Client: The target is a YCII-related domain-containing protein from Actinomycetota: MRWSVGFVAEGDPATDAVVTMDEVVELADAVAPLNGIATGGNSTRYGAQIVVEAETREEAIARGRAQFDAAVVKAGLPGYPVVREEAISEFEDMMGEP

The starting antibody Fv is: VH: EVKLVESGGGLVQPGGSLKLSCAASGITFSKFHMSWVRQTPEKRLEWVAYINDDGSEKYYPDTVKGRFTISRDNAKNSLYLQMSSLRSEDTAMYYCARLRQFFDFYFFMDVWGAGTTVTVSS VL: DIQMTQSPSSLSASLGGKVTITCKASQDIVAGLAWYQHKPGKGPRLLIQYVKKLRPDIPSRFTGSGSGRDYSFSISNLEPEDIAIYYCLQGSLPLTFGGGTQLEIK

This is the structural model for those sequences.
């Protein structure tokens, strides 16, 4: 079963470096093979949505988190804490109902 | 079939109040984030309010903040927009619109009603 | 706030032809760009999200592209049902639409 999974990472705006738009573009490039998109920049915040294969929501989040963390490293982004995570099945996303 | 039906539009004087309703059917309404968008007589689209699935988060642009209040009653599959201190520039067709039930980075509205007209005139 | 400048405000084209509409953002956008179609008596219809991703039931003759601040929307093989007003939307709060483009088919 296919899932869309989303993660947002956020640094402390008072002390951590601002993530540039160019850095978010690097994250977008890193998640593109995962059918992903990226967001954030001009702030201490960045995020991605990616597509994973999994049997359950919990498995989708775990697999997606591993791929997100790898994409963050590949993009050269600072490893800020993940403050938000969520998954939706292809059925839920397409149909709008379980 | 997913269906959103707005009602409660009408003619109102400047400074007046009006409450719009939106009835949802064909979905589990409580799982979806919702928004109000208006189309002015000049055919511009303007976002006016957002509410998340359980009603704990609400956002407004500065043009209506303090004057408009979005709310929902999930037991009645209904979305509301309470408008007060109405001005002539609030004259528009008002649409209720649905967003994804998934946490998304972007606020794209995938299902819209046919709208209800509000005219603010003396 | 991000302002969207959409052009042209109106255009006229022949059946079977191709048109292109542009939106320019006041700030860089990554993926938060959508295109809507609006016909009288109906609500707007989401055609494209995330710059270039078509919604399921939208024909491939609709396309989106762009990056940074410059975004384009095209319709090829124009059909009579394509007469509408088209809008771009940048999808970060506060949400802002382009000014709209009225398409006529002659």
């Amino acid at each position: 079963m296919r899932w869309s999974v989303g993660f947002v990472a956020e640094g402390d705006p008072a002390t951590d470096a601002v993530v540039t738009m160019d850095e978010v573009v690097e994250l977008a490039d890193a998640v593109a093979p995962l059918n992903g998109i990226a967001t954030g920049g001009n702030s201490t915040r960045y995020g991605a949505q990616i597509v994973v294969e999994a049997e359950t929501r919990e498995e989708a989040i775990a697999r997606g988190r591993a791929q997100f963390d790898a994409a963050v490293v590949k993009a050269g982004l600072p490893g800020y804490p993940v403050v938000r995570e969520e998954a939706i099945s292809e059925f839920e996303d397409m149909m709008g109902e379980p | 079939e997913v269906k959103l039906v707005e009602s409660g539009g009408g003619l109102v004087q400047p400074g007046g109040s009006l409450k719009l309703s939106c009835a949802a059917s064909g979905i589990t309404f409580s799982k979806f984030h919702m928004s109000w968008v208006r189309q002015t007589p000049e055919k511009r689209l303007e976002w006016v309010a957002y509410i998340n699935d359980d009603g704990s988060e609400k956002y407004y642009p500065d043009t209506v903040k303090g004057r408009f209040t979005i709310s929902r009653d999930n037991a009645k599959n209904s979305l509301y927009l309470q408008m007060s201190s109405l001005r002539s520039e609030d004259t528009a067709m008002y649409y209720c619109a649905r967003l994804r039930q998934f946490f998304d980075f972007y606020f794209f509205m995938d299902v819209w009603g046919a709208g209800t007209t509000v005219t603010v005139s003396s | 706030d991000i302002q969207m400048t959409q052009s042209p405000s109106s255009l006229s084209a022949s059946l079977g032809g191709k048109v292109t509409i542009t939106c320019k953002a006041s700030q860089d956008i990554v993926a938060g760009l959508a295109w809507y179609q609006h016909k009288p008596g109906k609500g707007p219809r989401l055609l494209i999200q995330y710059v270039k991703k078509l919604r399921p039931d939208i024909p491939s003759r609709f396309t989106g592209s762009g990056s940074g601040r410059d975004y384009s929307f095209s319709i090829s093989n124009l059909e009579p049902e394509d007469i509408a007003i088209y809008y771009c939307l940048q999808g970060s709060l506060p949400l802002t639409f382009g000014g709209g483009t009225q398409l006529e088919i002659k």

Consultant: All structures and binding outcomes here are computational estimates, and none has been measured.

Client: Numbering each chain sequentially, what does light Asp28→Leu do?

Consultant: Predicted affinity is about the same, so the starting design remains the reference. Both side chains rest against target Met21 from CDR-L1. Elsewhere, heavy Gln101 loses contact with target Ile88.

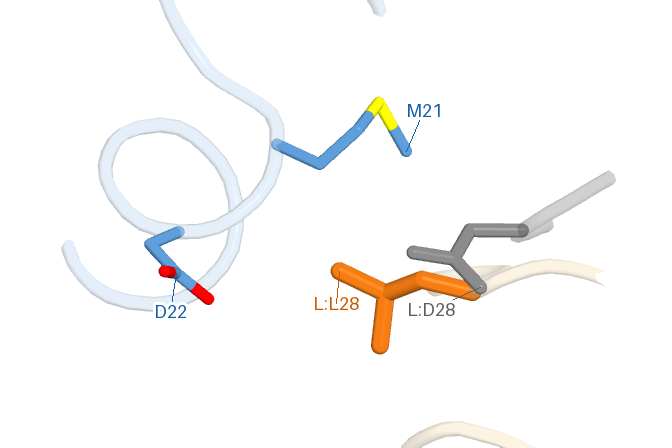
Light Asp28→Leu beside target Met21 and Asp22, with the old side chain gray, the new one orange and the target blue. Dashes in these pictures mark polar contacts in a single prediction; a bond that most other predictions lack is treated as absent in the text.

Client: And heavy Tyr106→Asp?

Consultant: That is expected to hurt badly. In CDR-H3, the tyrosine lies against target Ile37 and Thr39 and hydrogen-bonds to Thr39 and the Ala38 backbone. The mutant has no reliable docked structure, plausibly because a short, charged aspartate cannot cover that strand.

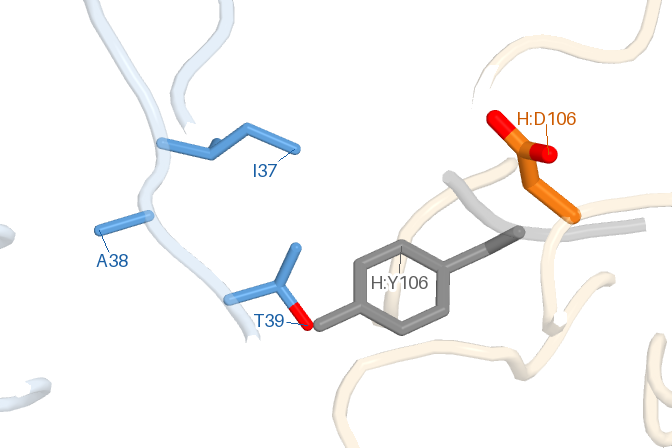
Heavy Tyr106→Asp with target Ile37, Ala38 and Thr39.

Client: What about heavy Phe105→Leu?

Consultant: It ranks lower. The ring covers target Val8, Thr39, Gly47, Ala48 and Gln49. Leucine gains a backbone hydrogen bond to Thr39 but gives up Val8 and Gly47, suggesting that this stretch of sheet prefers a broad, flat side chain.

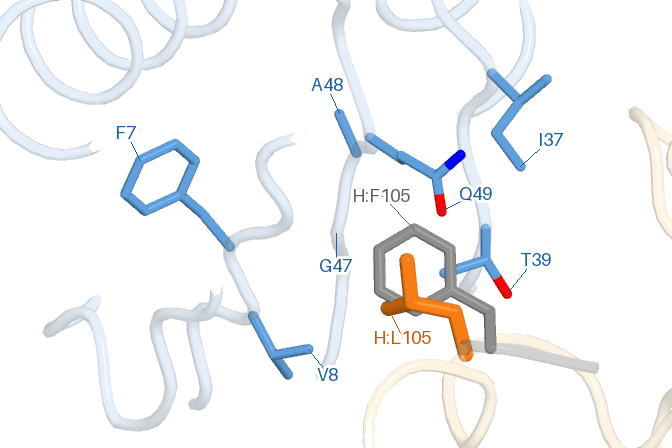
Heavy Phe105→Leu among target Val8, Thr39, Gly47, Ala48 and Gln49.

Client: Suppose we combine heavy Lys31→Ser, heavy Phe32→Tyr and light Val30→Gly.

Consultant: Predicted affinity is far lower. In the reference, heavy Lys31 grazes target Pro98, heavy Phe32 meets Gly96, and light Val30 sits on Met21 and Val24. The mutant cannot be placed with confidence. Glycine removes a hydrophobic side chain, but the blame cannot be divided.

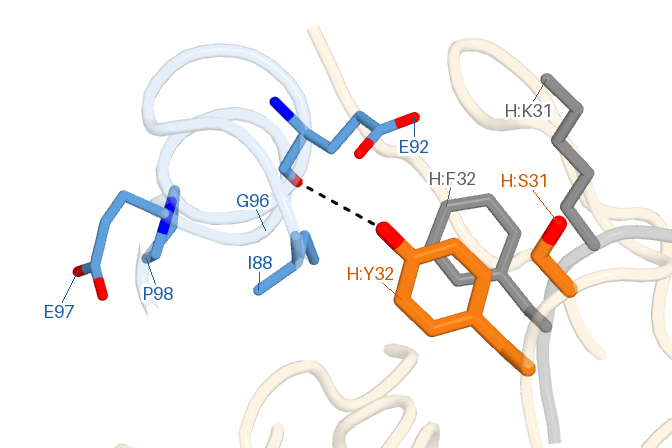
Heavy Phe32→Tyr and Lys31→Ser near target Gly96, Glu97 and Pro98.

Client: How does heavy Phe32→Thr fare alone?

Consultant: It is inferior by the score. The CDR-H1 ring reaches Gly96 in the target's tail, whereas threonine, probably too short, keeps no lasting contact.

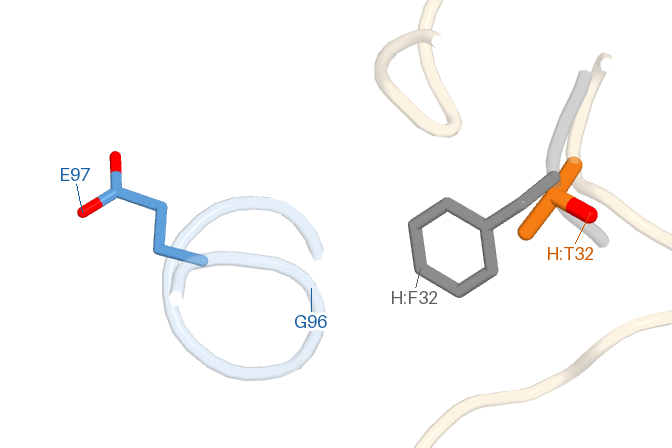
Heavy Phe32→Thr near target Gly96 and Glu97.

Client: And heavy Phe32→Leu, Phe102→Tyr and Phe105→Arg together?

Consultant: This mutant ranks far lower. It docks differently, with heavy Leu32 off the target. Heavy Phe102 lies on target Val5, Gln49 and Glu86 through Ile88, but its replacement only brushes Gly79. Heavy Arg105 lands beside target Arg65, a pairing of like charges. Together, the edits appear to undo the aromatic fit against the sheet.

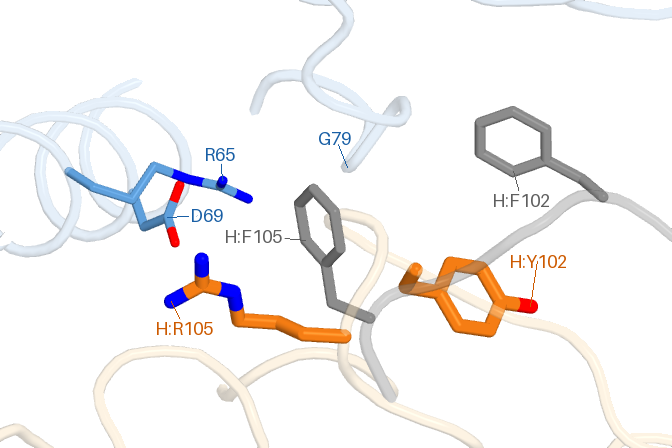
Heavy Phe105→Arg and Phe102→Tyr near target Arg65, Asp69 and Gly79, with the old binder overlaid on the new pose.

Client: What of heavy Lys31→Arg, heavy Gln101→Gly and light Val30→Leu?

Consultant: Predicted affinity is higher, and this becomes the reference. Heavy Arg31 has no steady partner, heavy Gly101 gives up target Ile88, and light Leu30 keeps Met21 but not Val24. These contacts do not explain the gain. Glycine might let CDR-H3 settle differently, but no edit is isolated.

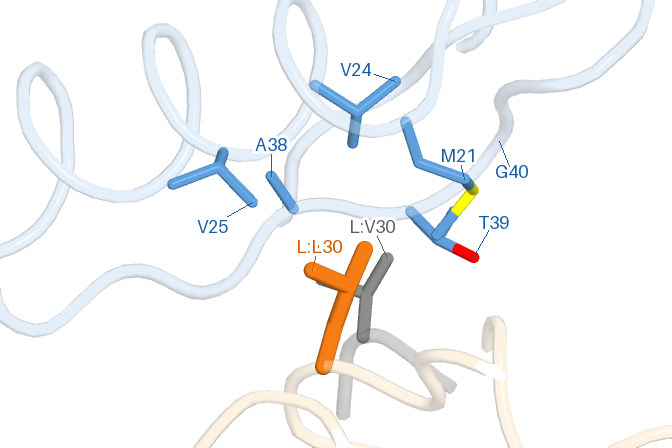
Light Val30→Leu beside target Met21, Val24 and Val25.

Client: From there, what about heavy Phe32→Ile, Phe105→Pro and Tyr106→Phe?

Consultant: They are expected to hurt greatly. In the reference, heavy Phe32 skims target Gly96, heavy Phe105 covers Val8 and Thr39, and heavy Tyr106 holds Ile37 through Thr39. No dependable complex emerges for the mutant. Proline's backbone constraint and the missing tyrosine hydroxyl are both possible causes.

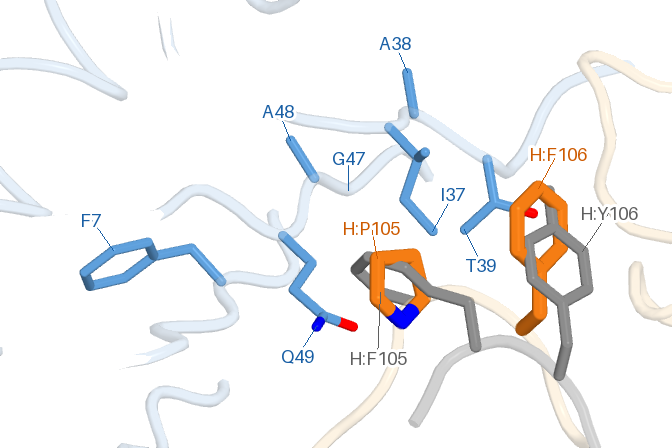
Heavy Phe105→Pro and Tyr106→Phe near target Ile37, Ala38, Thr39 and Gln49.

Client: And heavy Thr28→Ile, Phe103→Tyr and Tyr106→His?

Consultant: The combination is far inferior by the score. Heavy Thr28 hardly reaches target Glu97, but heavy Phe103 spans Gly6, Val8 and Arg84 through Glu86, and heavy Tyr106 grips the Ile37 strand. The mutant's placement is uncertain, so I can only suspect that the more polar rings fit poorly.

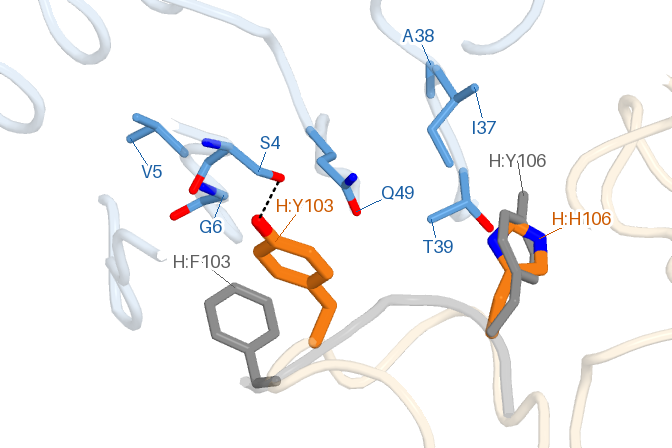
Heavy Phe103→Tyr and Tyr106→His near target Gly6, Ile37, Thr39 and Gln49.

Client: What does light Pro56→His do?

Consultant: It ranks higher and is carried forward. The CDR-L2 proline has no stable target contact, while histidine rests against Met94 in a target helix. Rings often pair well with methionine, which may outweigh heavy Tyr106 slipping off target Ile37.

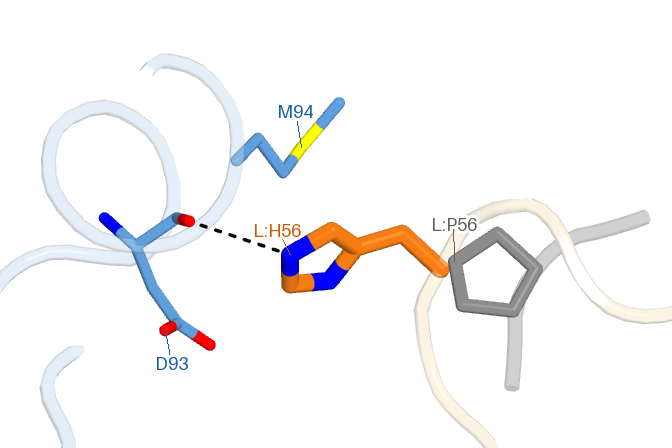
Light Pro56→His beside target Asp93 and Met94.

Client: How about light Asp28→Leu on this background?

Consultant: Here it is expected to help, and it joins the reference. Leucine touches target Met21, as aspartate does. Meanwhile, heavy Tyr106 regains target Ile37 and its bond to the Ala38 backbone, and light Lys53 trades a hydrogen bond to the target Asn35 backbone for a salt bridge with Asp93. Since the same edit is neutral on the starting design, the benefit seems to depend on the surrounding residues.

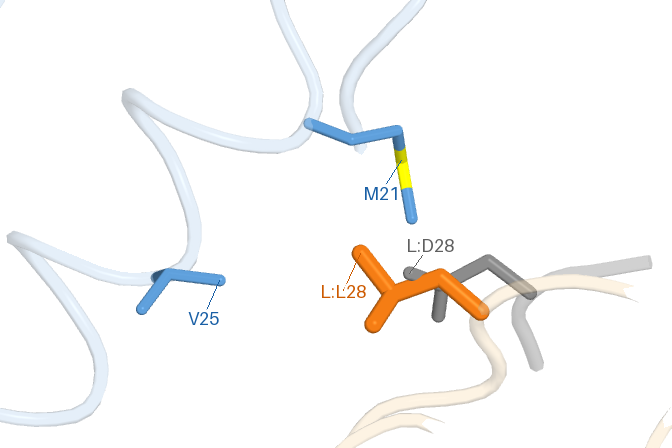
Light Asp28→Leu beside target Met21 and Val25.

Client: And heavy Phe107→Tyr?

Consultant: The ranking is essentially unchanged, and the edit is not kept. Neither ring engages the target steadily, so the hydroxyl presumably has little to offer.

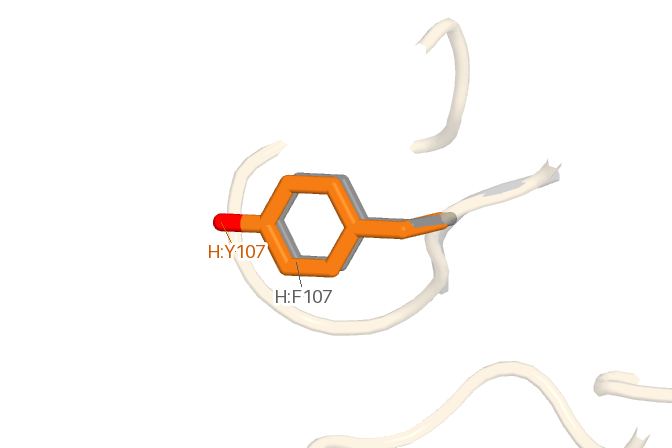
Heavy Phe107→Tyr, with no target residue close enough to draw.

Client: What happens with heavy Phe102→Val, heavy Phe103→Ile and light Leu30→Tyr?

Consultant: Predicted affinity is much lower. In the reference, heavy Phe102 now covers target Gly6, Thr39 and Gly47 through Gln49, heavy Phe103 lies alongside, and light Leu30 meets Met21 and Val24. The mutant finds no convincing pose. Smaller branched residues may leave the sheet uncovered, or tyrosine may crowd the helix.

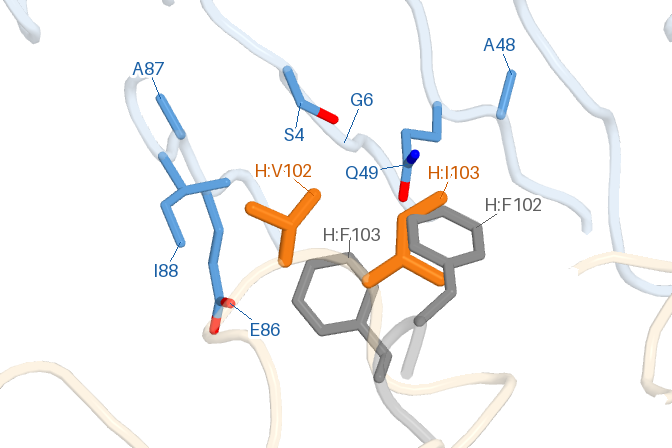
Heavy Phe103→Ile and Phe102→Val near target Gly6, Ala48, Gln49 and Glu86.

Client: And heavy Phe102→Met, heavy Tyr106→Arg and light Arg55→Lys?

Consultant: That set ranks far lower. The pose shifts, and heavy Met102 leaves target Thr39, Gly47 and Ala48 for Ser4, Val5 and Glu86 through Ile88. Heavy Arg106 preserves the tyrosine's hydrogen bonds but not its packing on Thr39, while light Lys55 loses a faint touch on Asp93. New polar contacts, including heavy Glu57 with target Arg84, apparently cannot make up for the lost packing.

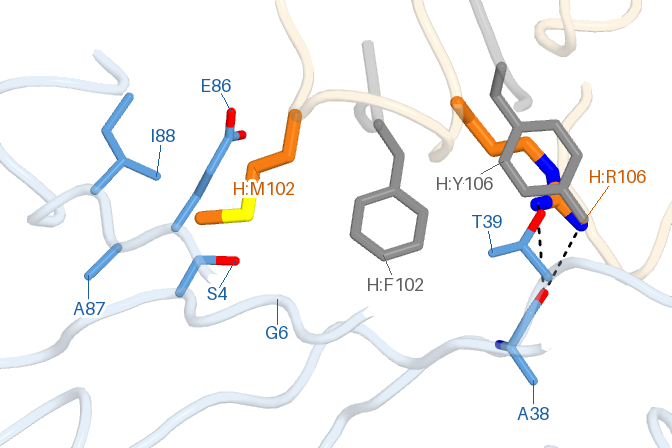
Heavy Phe102→Met and Tyr106→Arg near target Ser4, Ala38, Thr39 and Ile88.

Client: What about heavy Phe103→Leu by itself?

Consultant: It is expected to hurt. Leucine keeps the ring's target partners except Glu85 and adds backbone hydrogen bonds to Arg84 and Glu86. However, heavy Phe102 slides off target Thr39, Gly47 and Ala48, so the ring at 103 may help seat its neighbor.

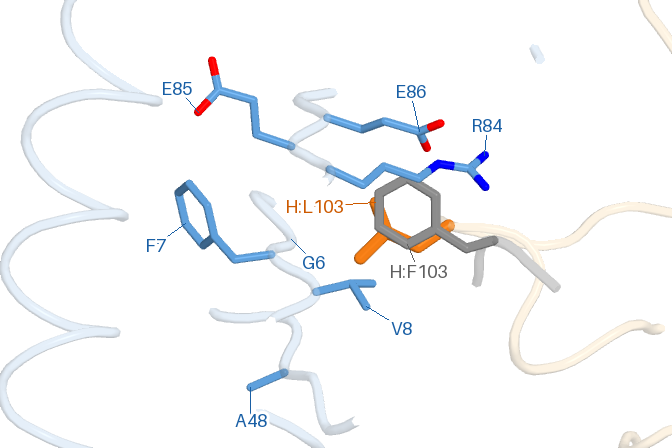
Heavy Phe103→Leu among target Gly6, Val8, Arg84, Glu85 and Glu86.

Client: Suppose we revert heavy Arg31→Lys, light Leu30→Val and light His56→Pro.

Consultant: By the score, that is far inferior. Heavy Lys31 touches target Pro98 just as arginine does, but light Val30 keeps only Val24, and light Pro56 scarcely reaches Met94. Light Leu28 also loses target Met21, and heavy Tyr106 loses Ile37. This suggests that the methionine contacts matter, though the three effects cannot be separated.

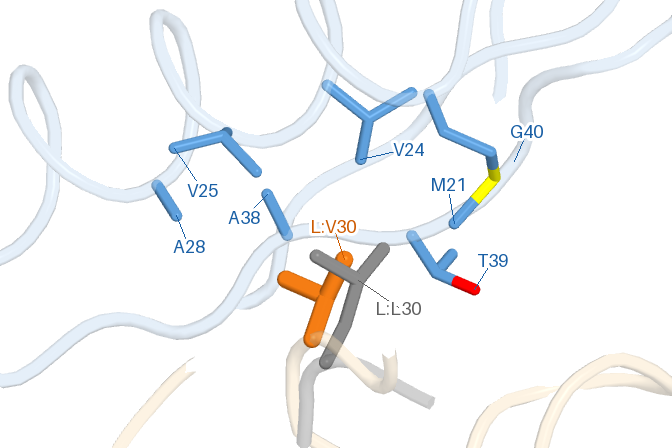
Light Leu30→Val beside target Met21, Val24 and Val25.

Client: And heavy Phe105→Met?

Consultant: Predicted affinity is lower. Methionine retains target Val8, Thr39 and Arg45 but misses Gly40, and heavy Tyr106 loses its hydrogen bond to Thr39. As with leucine, hydrophobicity alone seems unable to replace the ring.

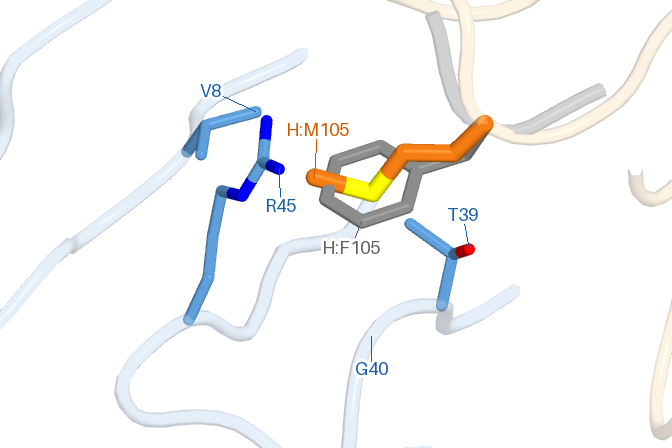
Heavy Phe105→Met among target Val8, Thr39, Gly40 and Arg45.

Client: Which design is best overall?

Consultant: The one carrying heavy Lys31→Arg and Gln101→Gly with light Asp28→Leu, Val30→Leu and Pro56→His. It ranks far above the start, with a confidently predicted interface.

Its sequence is: VH: EVKLVESGGGLVQPGGSLKLSCAASGITFSRFHMSWVRQTPEKRLEWVAYINDDGSEKYYPDTVKGRFTISRDNAKNSLYLQMSSLRSEDTAMYYCARLRGFFDFYFFMDVWGAGTTVTVSS VL: DIQMTQSPSSLSASLGGKVTITCKASQLILAGLAWYQHKPGKGPRLLIQYVKKLRHDIPSRFTGSGSGRDYSFSISNLEPEDIAIYYCLQGSLPLTFGGGTQLEIK

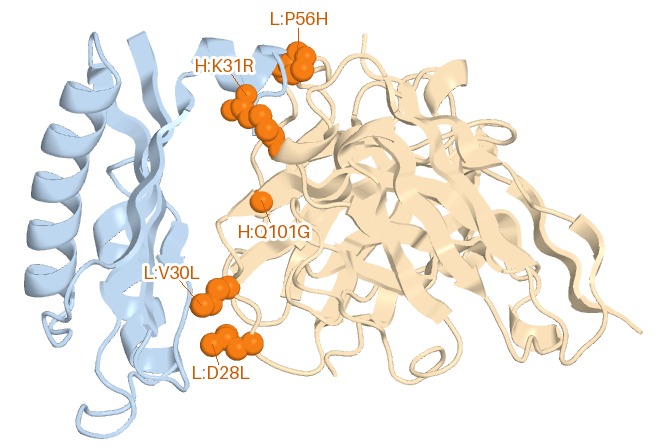
The final complex, with the target pale blue, the binder pale orange and the changed side chains as orange spheres.

Client: So what does this target want from a binder?

Consultant: The predictions favor an aromatic CDR-H3 against the target's sheet. That means phenylalanine at heavy 102, 103 and 105, covering Gly6, Val8, Thr39, Gly47 through Gln49 and Arg84 through Glu86, and tyrosine at heavy 106, packing and hydrogen-bonding along Ile37 through Thr39. The evidence for 102 comes only from combined edits.

Around that core, they favor leucines at light 28 and 30 against target Met21 and Val24, histidine at light 56 against Met94, and phenylalanine at heavy 32 against the tail. In the best model, heavy Arg100 and light Lys53 pair with target Asp93, and heavy Asp104 with Arg45, though no edit tests them.

Avoid aliphatic replacements for the core rings, aspartate at heavy 106, a short polar residue at heavy 32, and trading packing for extra polar contacts.